Nanobody design against a Syntrophomonas DUF2087 domain-containing protein

The nanobody covered a surface of this Syntrophomonas DUF2087 domain-containing protein made of helices, strands and loops, with charged side chains lying among hydrophobic ones. Every structure here was computed, and every binding outcome was inferred from those models without any measurement.

Target sequence: MENKKIISRENFIKRLLNIFLRSGLSEFPSDYTNLHVLLKSAILTLDKTAIFSEKEINRNLDYWISNISNLTPMKDIDHVTLRRMLVDAGYLTRNRDGSCYQVSLSGDGQPVFDDAIEQVDVIAVIKSEREEIARRKREYMEKLNSP

Starting nanobody: QVQLQESGGGLVQAGGSLRLSCAASGNTSGIALMGWYRQAPGKERELVASILRKYGGYYADSVKGRFTISRDNAKNTVYLQMNSLKPEDTAVYYCAARLSSRDFDTPGRGGGFDYWGQGTQVTVSS

Predicted structure:
């Protein structure tokens, strides 16, 4: 039996929040699991059955980056850099002349993700946690000011 | 086309160390992922370690803390430093590489390694 661990939905979300809320993002994570959590999160909204032109895949990735940038600073990672890393890590396949891209179904060198991760709305999860952090801070400050 | 050549295998006593090397030749500029697999007699081939360009490496749980993968991009060579070797590490070790740009016609097929070496035998005696 191959000794690969499955990344659970819970672990995926914890790592996702650590990447985007606590650390900020100026380069790809050097940690293997965190790198792959980031890359997986970028392709979750892509149609798994579509064949994308280069222009189409760039537009989709640029949209994802724009949404993340509204939530946390992103430096030095643009849609071209992200696209290349997604291909390198095996989350996208491309043909030789770069005219066609498609989401990969699975591959070696990647962790195994629980199927429940396909249901995760990355932007909503990050927004919800930011709101929860703000709420807890307000409650704590109210307790400190109580007579 | 990419050719992969492993070296550094051999016979070693338990507790010993070996360093495997895998030199890539041919059209190597597009190599994104390199890794090491092993296959022991009667067992399925398993991914031992991999490294994606300059980023952190994957390690199977059975080798964490004992094996280190590294890459010399100038030499197009990946290394597997194997320390504290055990008889259970006895296997044929295969180098593998994935290209960023692939010459294949089947959309959606992905994630795997495109090129494989011939393998190098590692034998750890007790």
């Amino acid at each position: 039996m191959e000794n690969k661990k499955i990344i659970s939905r819970e672990n995926f979300i914890k790592r996702l929040l650590n990447i985007f809320l606590r650390s900020g993002l100026s380069e790809f994570p050097s940690d293997y699991t965190n790198l792959h959590v980031l890359l997986k999160s970028a392709i979750l909204t892509l149609d798994k059955t579509a064949i994308f032109s280069e222009k189409e895949i760039n537009r989709n990735l640029d949209y994802w980056i724009s949404n993340i940038s509204n939530l946390t600073p992103m430096k030095d990672i643009d849609h071209v850099t992200l696209r290349r890393m997604l291909v390198d890590a095996g989350y996208l396949t491309r043909n030789r002349d770069g005219s066609c891209y498609q989401v990969s179904l699975s591959g070696d060198g990647q962790p195994v993700f629980d199927d429940a991760i396909e249901q995760v709305d990355v932007i909503a999860v990050i927004k919800s946690e930011r709101e929860e952090i703000a709420r807890r801070k307000r409650e704590y400050m109210e307790k400190l000011n109580s007579p | 086309q990419v050719q992969l050549q492993e070296s550094g295998g051999g016979l070693v006593q338990a507790g010993g160390s070996l360093r495997l090397s895998c030199a890539a030749s041919g059209n190597t500029s597009g190599i994104a992922l390199m890794g090491w697999y092993r296959q022991a007699p009667g067992k399925e081939r398993e991914l031992v370690a991999s490294i994606l360009r300059k980023y952190g490496g994957y390690y199977a749980d059975s080798v964490k803390g004992r094996f280190t993968i590294s890459r010399d991009n100038a030499k197009n060579t990946v290394y597997l430093q194997m320390n504290s070797l055990k008889p259970e590490d006895t296997a044929v070790y295969y180098c593998a590489a994935r290209l960023s740009s692939r010459d294949f016609d089947t959309p959606g097929r992905g994630g795997g390694f495109d090129y494989w070496g011939q393998g190098t035998q590692v034998t750890v005696s007790s």

Residues are numbered sequentially along each chain, not by an antibody scheme. A script chose the mutations, all in the nanobody, and each round was compared with the best design so far, called the working design.

Round 1 changed serine 50 to glycine and glycine 56 to leucine, both in CDR2. Ser50 had grazed target Gly109, and Gly56 had made a backbone hydrogen bond with target Ser30. Predicted affinity turned out far lower, and no reliable pose emerged. The loop may have needed glycine's flexibility at 56, though neither mutation was tested alone.

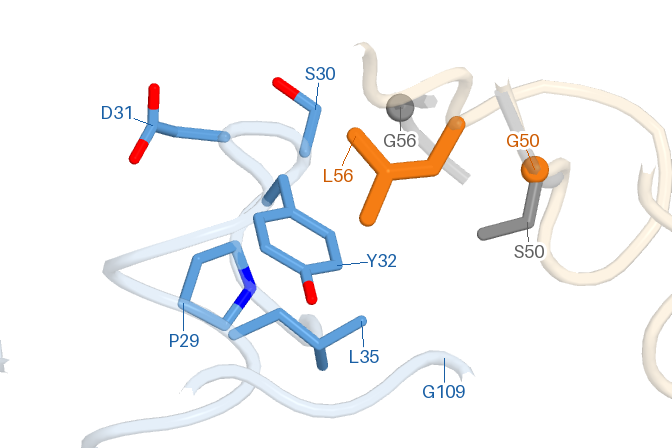
Glycine 56 to leucine and serine 50 to glycine, laid onto the earlier pose near target Ser30 and Gly109, with old side chains gray, new ones orange and target residues blue. In every panel, a dashed line is a polar contact in that particular model; the description keeps to bonds found in a majority of the models.

Round 2 changed serine 100 to phenylalanine in CDR3, where the hydroxyl had hydrogen-bonded to target Asp88. By the model's reckoning, this was a much weaker binder. It could not be placed with confidence, perhaps because a bulky ring crowded the carboxylate without offering a hydrogen bond.

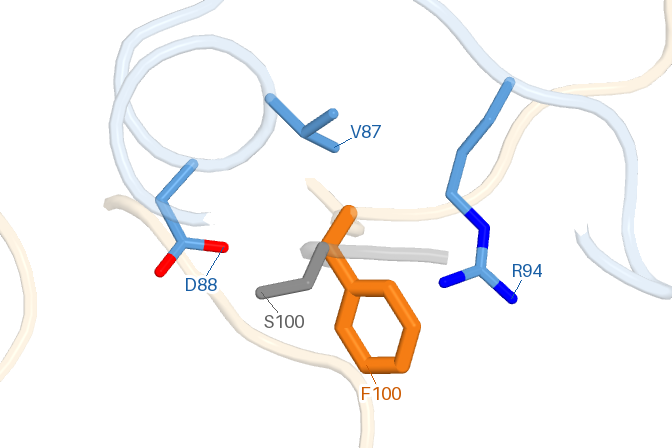
Serine 100 to phenylalanine, with target Val87, Asp88 and Arg94.

Round 3 changed arginine 53 to glutamate and tyrosine 55 to phenylalanine in CDR2. Arg53 had formed a salt bridge with target Asp88, while Tyr55 had rested against target Phe28, Leu35 and Met85. The pair gave a worse predicted binder, with an uncertain pose. Repulsion between Glu53 and Asp88 was a plausible cause, but the lost tyrosine hydroxyl could also have mattered.

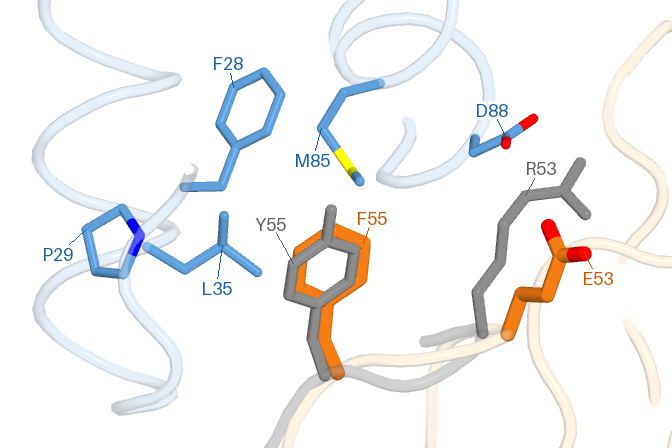
Tyrosine 55 to phenylalanine and arginine 53 to glutamate, with target Phe28, Met85 and Asp88.

Round 4 changed aspartate 103 to tyrosine and glycine 112 to serine in CDR3. Asp103 had been salt-bridged to target Arg96, and Gly112 had no lasting contact. With both in place, the working design was far outperformed in the prediction, and the variant replaced it. Tyr103 lay along target Arg94, Asn95 and Arg96, while Ser112 still made no regular contact. The pose shifted: Leu52 took over target Leu35 from Tyr55, Tyr55 reached target Glu27, and Gly56 added a backbone bond to target Pro29. Broad packing by the ring may have outweighed the salt bridge, although the two mutations were not separated.

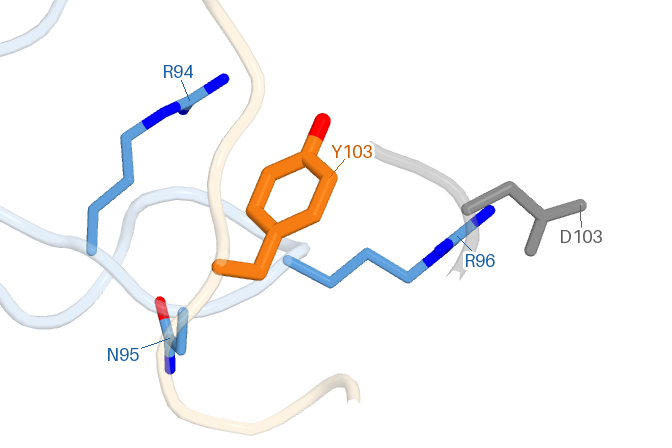
Aspartate 103 to tyrosine, with the old binder laid onto the new pose beside target Arg94, Asn95 and Arg96.

Round 5 changed arginine 98 to tyrosine in CDR3, where the arginine had hydrogen-bonded to the backbone of target Asp88. The variant was predicted to bind much more loosely. Tyr98 found no stable partner, and Ser100 also lost its packing against Asp88. The rigid ring probably could not reproduce arginine's reach to the backbone.

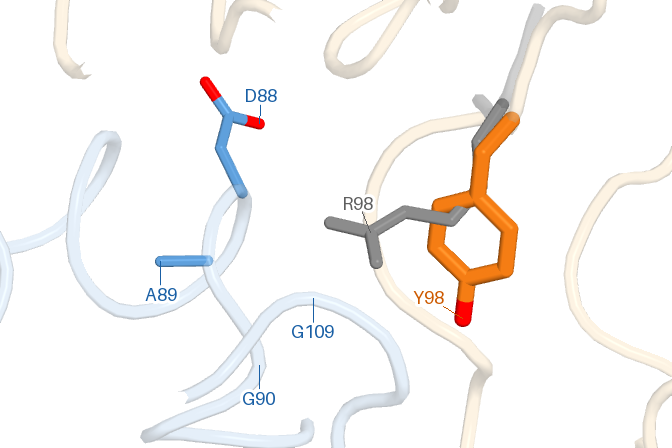
Arginine 98 to tyrosine, with target Asp88, Ala89 and Gly90.

Round 6 changed glycine 110 to valine, at a CDR3 position that had only brushed target Asp108. Computed affinity was essentially unchanged, and the working design stayed. Valine merely skimmed target Ser106, suggesting a peripheral position.

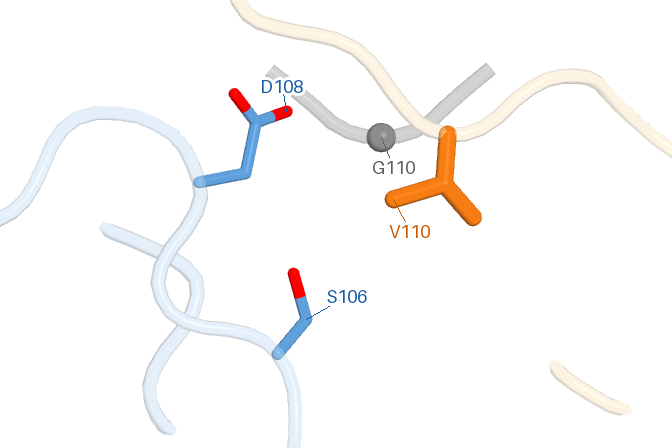
Glycine 110 to valine, with target Ser106 and Asp108.

Round 7 changed neighbouring glycine 111 to phenylalanine. In the working design, this glycine had lightly touched target Asp108 and Gly109. The model rated the variant about as good a binder, and it was not adopted. Phe111 kept only a faint contact with Asp108, apparently finding nothing to bury its ring against.

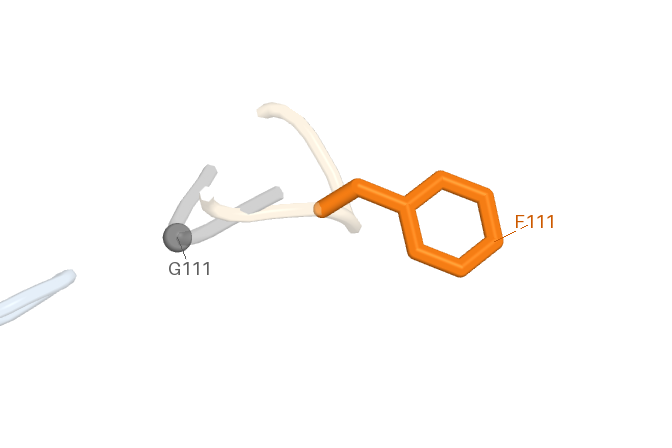
Glycine 111 to phenylalanine, with the old binder laid onto the new pose and no target residue close enough to draw.

Round 8 changed alanine 32 to glutamate in CDR1 and glycine 56 to lysine. Ala32 had sat against target Asp88, and Gly56 had bonded to the backbone of target Pro29 and Ser30. The result was a far worse predicted binder with no dependable pose. An acid beside Asp88, a side chain at 56, or both could have been responsible.

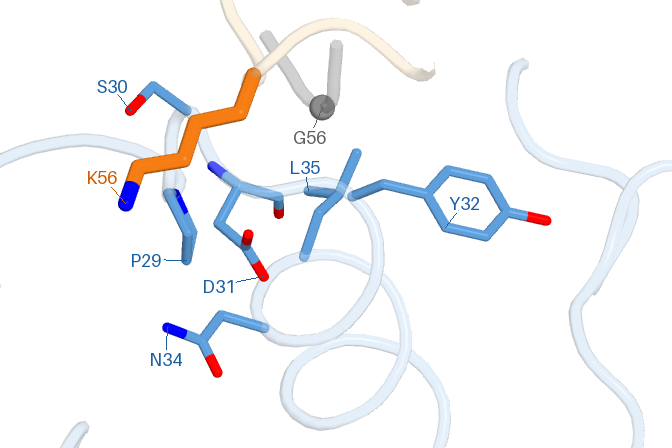
Glycine 56 to lysine, laid onto the earlier pose near target Pro29, Ser30 and Asp31.

Round 9 changed tyrosine 58 to phenylalanine in CDR2 and serine 100 to arginine. Tyr58 had leaned on target Tyr32, and Ser100 on target Asp88. The working design remained by far the better predicted binder. Yet Phe58 kept Tyr32 and added target Asn3, Arg100 formed a salt bridge with Asp88, and Ser101 bonded to the backbone of target Val87. These contacts did not explain the loss, though round 2 also hinted that position 100 had little room.

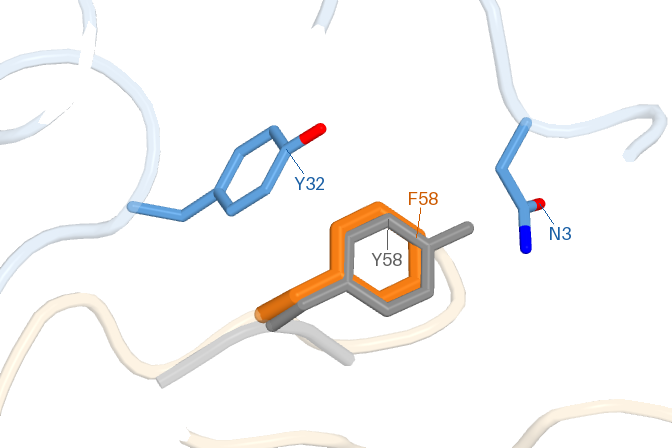
Tyrosine 58 to phenylalanine, with target Asn3 and Tyr32.

Round 10 changed tyrosine 103 to threonine and phenylalanine 104 to proline. Tyr103 had covered target Arg94 through Arg96. Phe104 had packed against target Thr93, Arg94, Asn95, Cys100 and Gln102, with a backbone bond to Arg94. The variant was modelled as binding more loosely. Thr103 hardly reached Arg96, and Pro104, which has no amide hydrogen to donate, lost steady contact. The pose moved, undoing round 4's CDR2 gains while Arg98 and Phe113 engaged target Asp108. Together, the two rings had probably anchored CDR3.

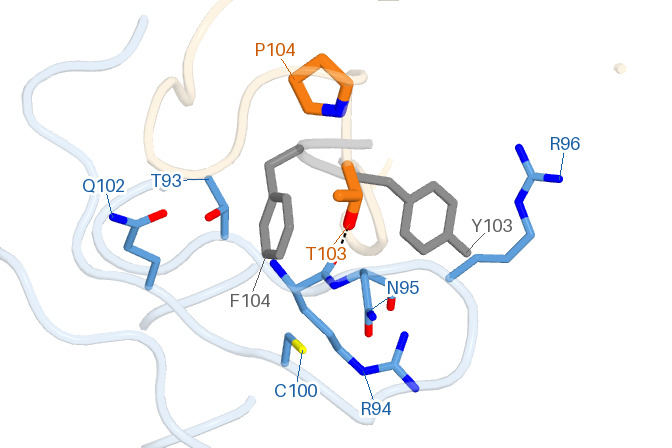
Phenylalanine 104 to proline and tyrosine 103 to threonine, with target Thr93, Arg94, Arg96 and Gln102.

Round 11 changed tyrosine 55 to asparagine and, in CDR3, threonine 106 to leucine. Tyr55 had spanned target Glu27, Phe28 and Met85, while Thr106 had grazed target Arg96. Predicted affinity came out lower. Asn55 touched Phe28 and bonded to its backbone but lost Glu27 and Met85, and Leu106 had no consistent contact. Reduced packing at 55 was a likely contributor, though it was not isolated.

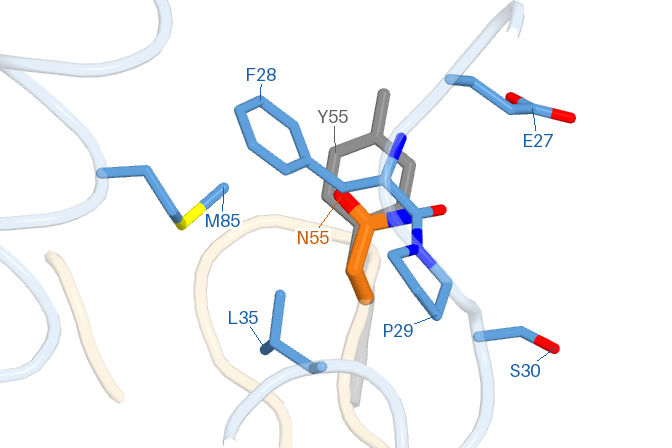
Tyrosine 55 to asparagine, with target Glu27, Phe28 and Met85.

Round 12 changed leucine 52 to asparagine in CDR2. The leucine had nestled among target Leu35, Met85, Asp88 and Ala89. The model judged this a far weaker binder and settled on no clear pose. A polar amide presumably suited this largely hydrophobic patch poorly, despite its similar size.

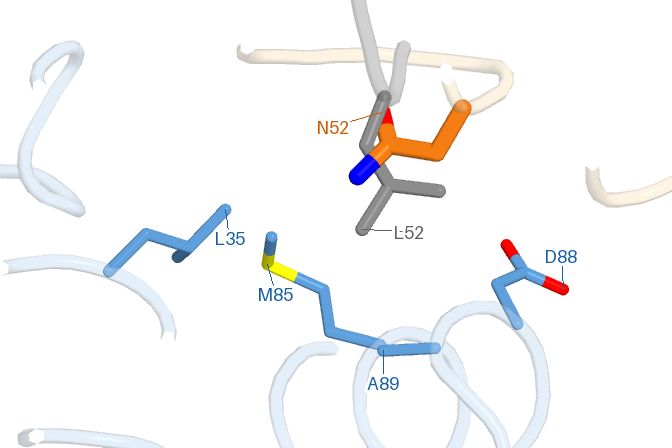
Leucine 52 to asparagine, with target Leu35, Met85, Asp88 and Ala89.

Round 13 changed tyrosine 55 to lysine, replacing the ring that lay on target Glu27, Phe28 and Met85. This made a much worse binder in the prediction. Lys55 formed a salt bridge with Glu27 and kept Phe28 but lost Met85, and Leu52 slipped off target Leu35. An exposed charge pair apparently could not replace hydrophobic packing.

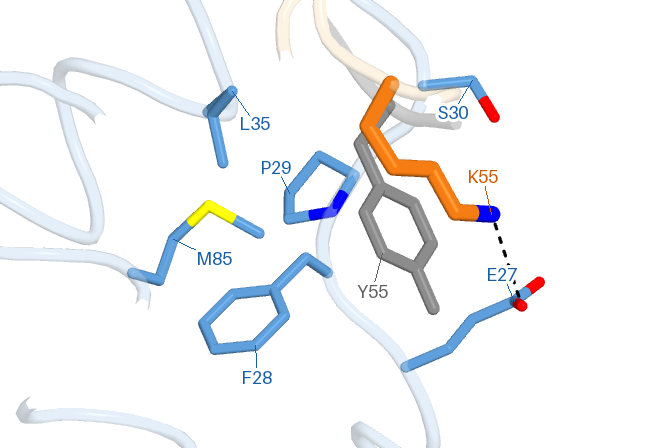
Tyrosine 55 to lysine, with target Glu27, Phe28, Leu35 and Met85.

Round 14 changed tyrosine 55 to serine, at the same contact with target Glu27, Phe28 and Met85. The working design was expected to bind far better than this variant, whose placement was unresolved. Serine offered a hydroxyl but probably too little surface to cover the patch.

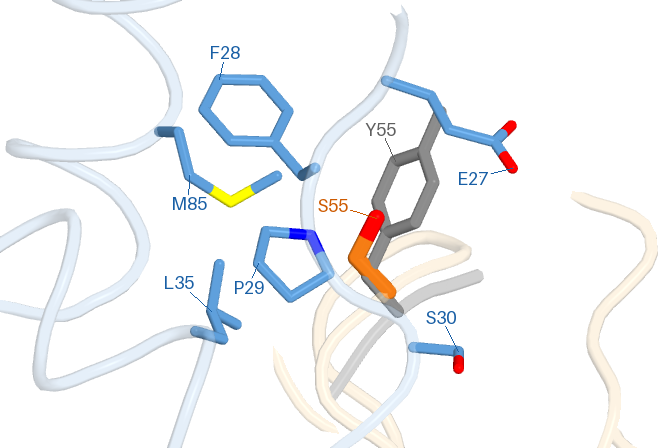
Tyrosine 55 to serine, with target Glu27, Phe28 and Met85.

Round 15 changed glycine 57 to lysine in CDR2, where the backbone had bonded to that of target Ser30. The variant was predicted to bind more tightly and became the working design. Lys57 kept that bond and added another to the backbone of target Tyr32, although Ser100 lost its packing on target Asp88. With no salt bridge appearing, the benefit may have come from a better-set backbone.

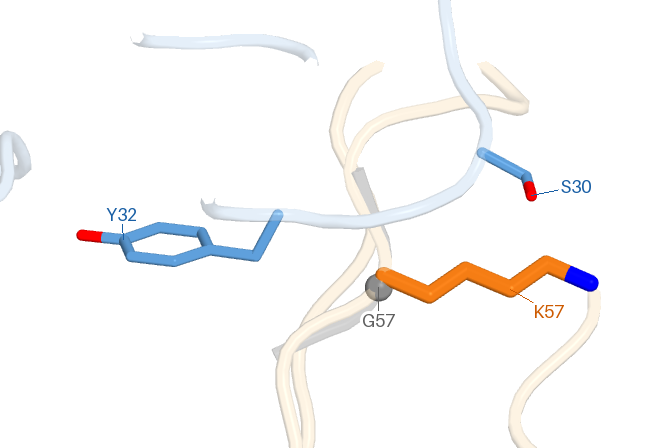
Glycine 57 to lysine, with target Ser30 and Tyr32.

Round 16 changed serine 101 to proline, at a CDR3 position without a persistent contact. Modelled affinity turned out higher, and the mutation was kept. Pro101 packed against target Arg94, Arg102 gained a backbone bond to that residue, and Ser100 settled back on target Asp88. Meanwhile, Tyr103 left Arg94, and Asp105 lost target Asn95 and Arg96. Proline may have stiffened the loop in a shape that paired well with the target strand.

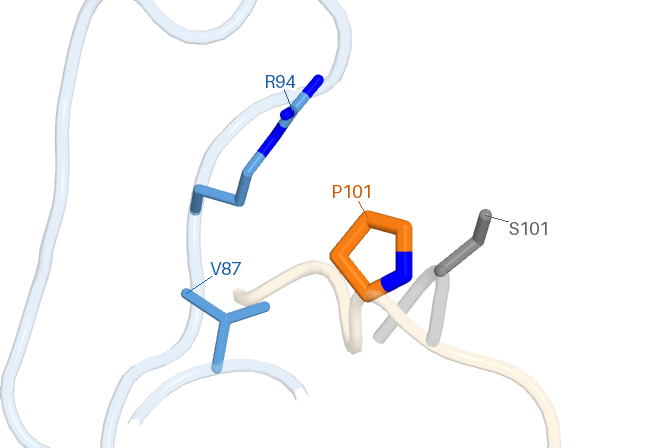
Serine 101 to proline, with target Val87 and Arg94.

This variant was the best overall, combining Lys57, Pro101, Tyr103 and Ser112. It had a confidently modelled interface and was predicted to bind far better than the starting nanobody.

Final nanobody: QVQLQESGGGLVQAGGSLRLSCAASGNTSGIALMGWYRQAPGKERELVASILRKYGKYYADSVKGRFTISRDNAKNTVYLQMNSLKPEDTAVYYCAARLSPRYFDTPGRGGSFDYWGQGTQVTVSS

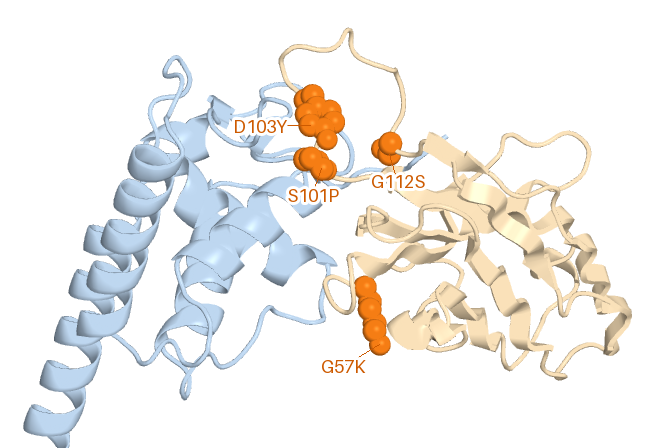
The final complex, with the target pale blue, the nanobody pale orange and side chains that differ from the start as orange spheres.

The predictions favored hydrophobic cover of target Phe28, Leu35 and Met85 by nanobody Leu52 and Tyr55, with Gly56 and Lys57 pairing along the target backbone at Pro29, Ser30 and Tyr32. Around target Asp88, they favored Arg98 and a small, polar Ser100, along with Ala32 and Arg53, both changed only in paired mutations. Along target Thr93 to Arg96, they favored Pro101 and the aromatic pair Tyr103 and Phe104. Positions 110 and 111 tolerated larger side chains without benefit. The changes to avoid were polar or charged replacements for Leu52 and Tyr55, tyrosine at 98, bulk at 100 and, less certainly, side chains at 56 or acids beside Asp88.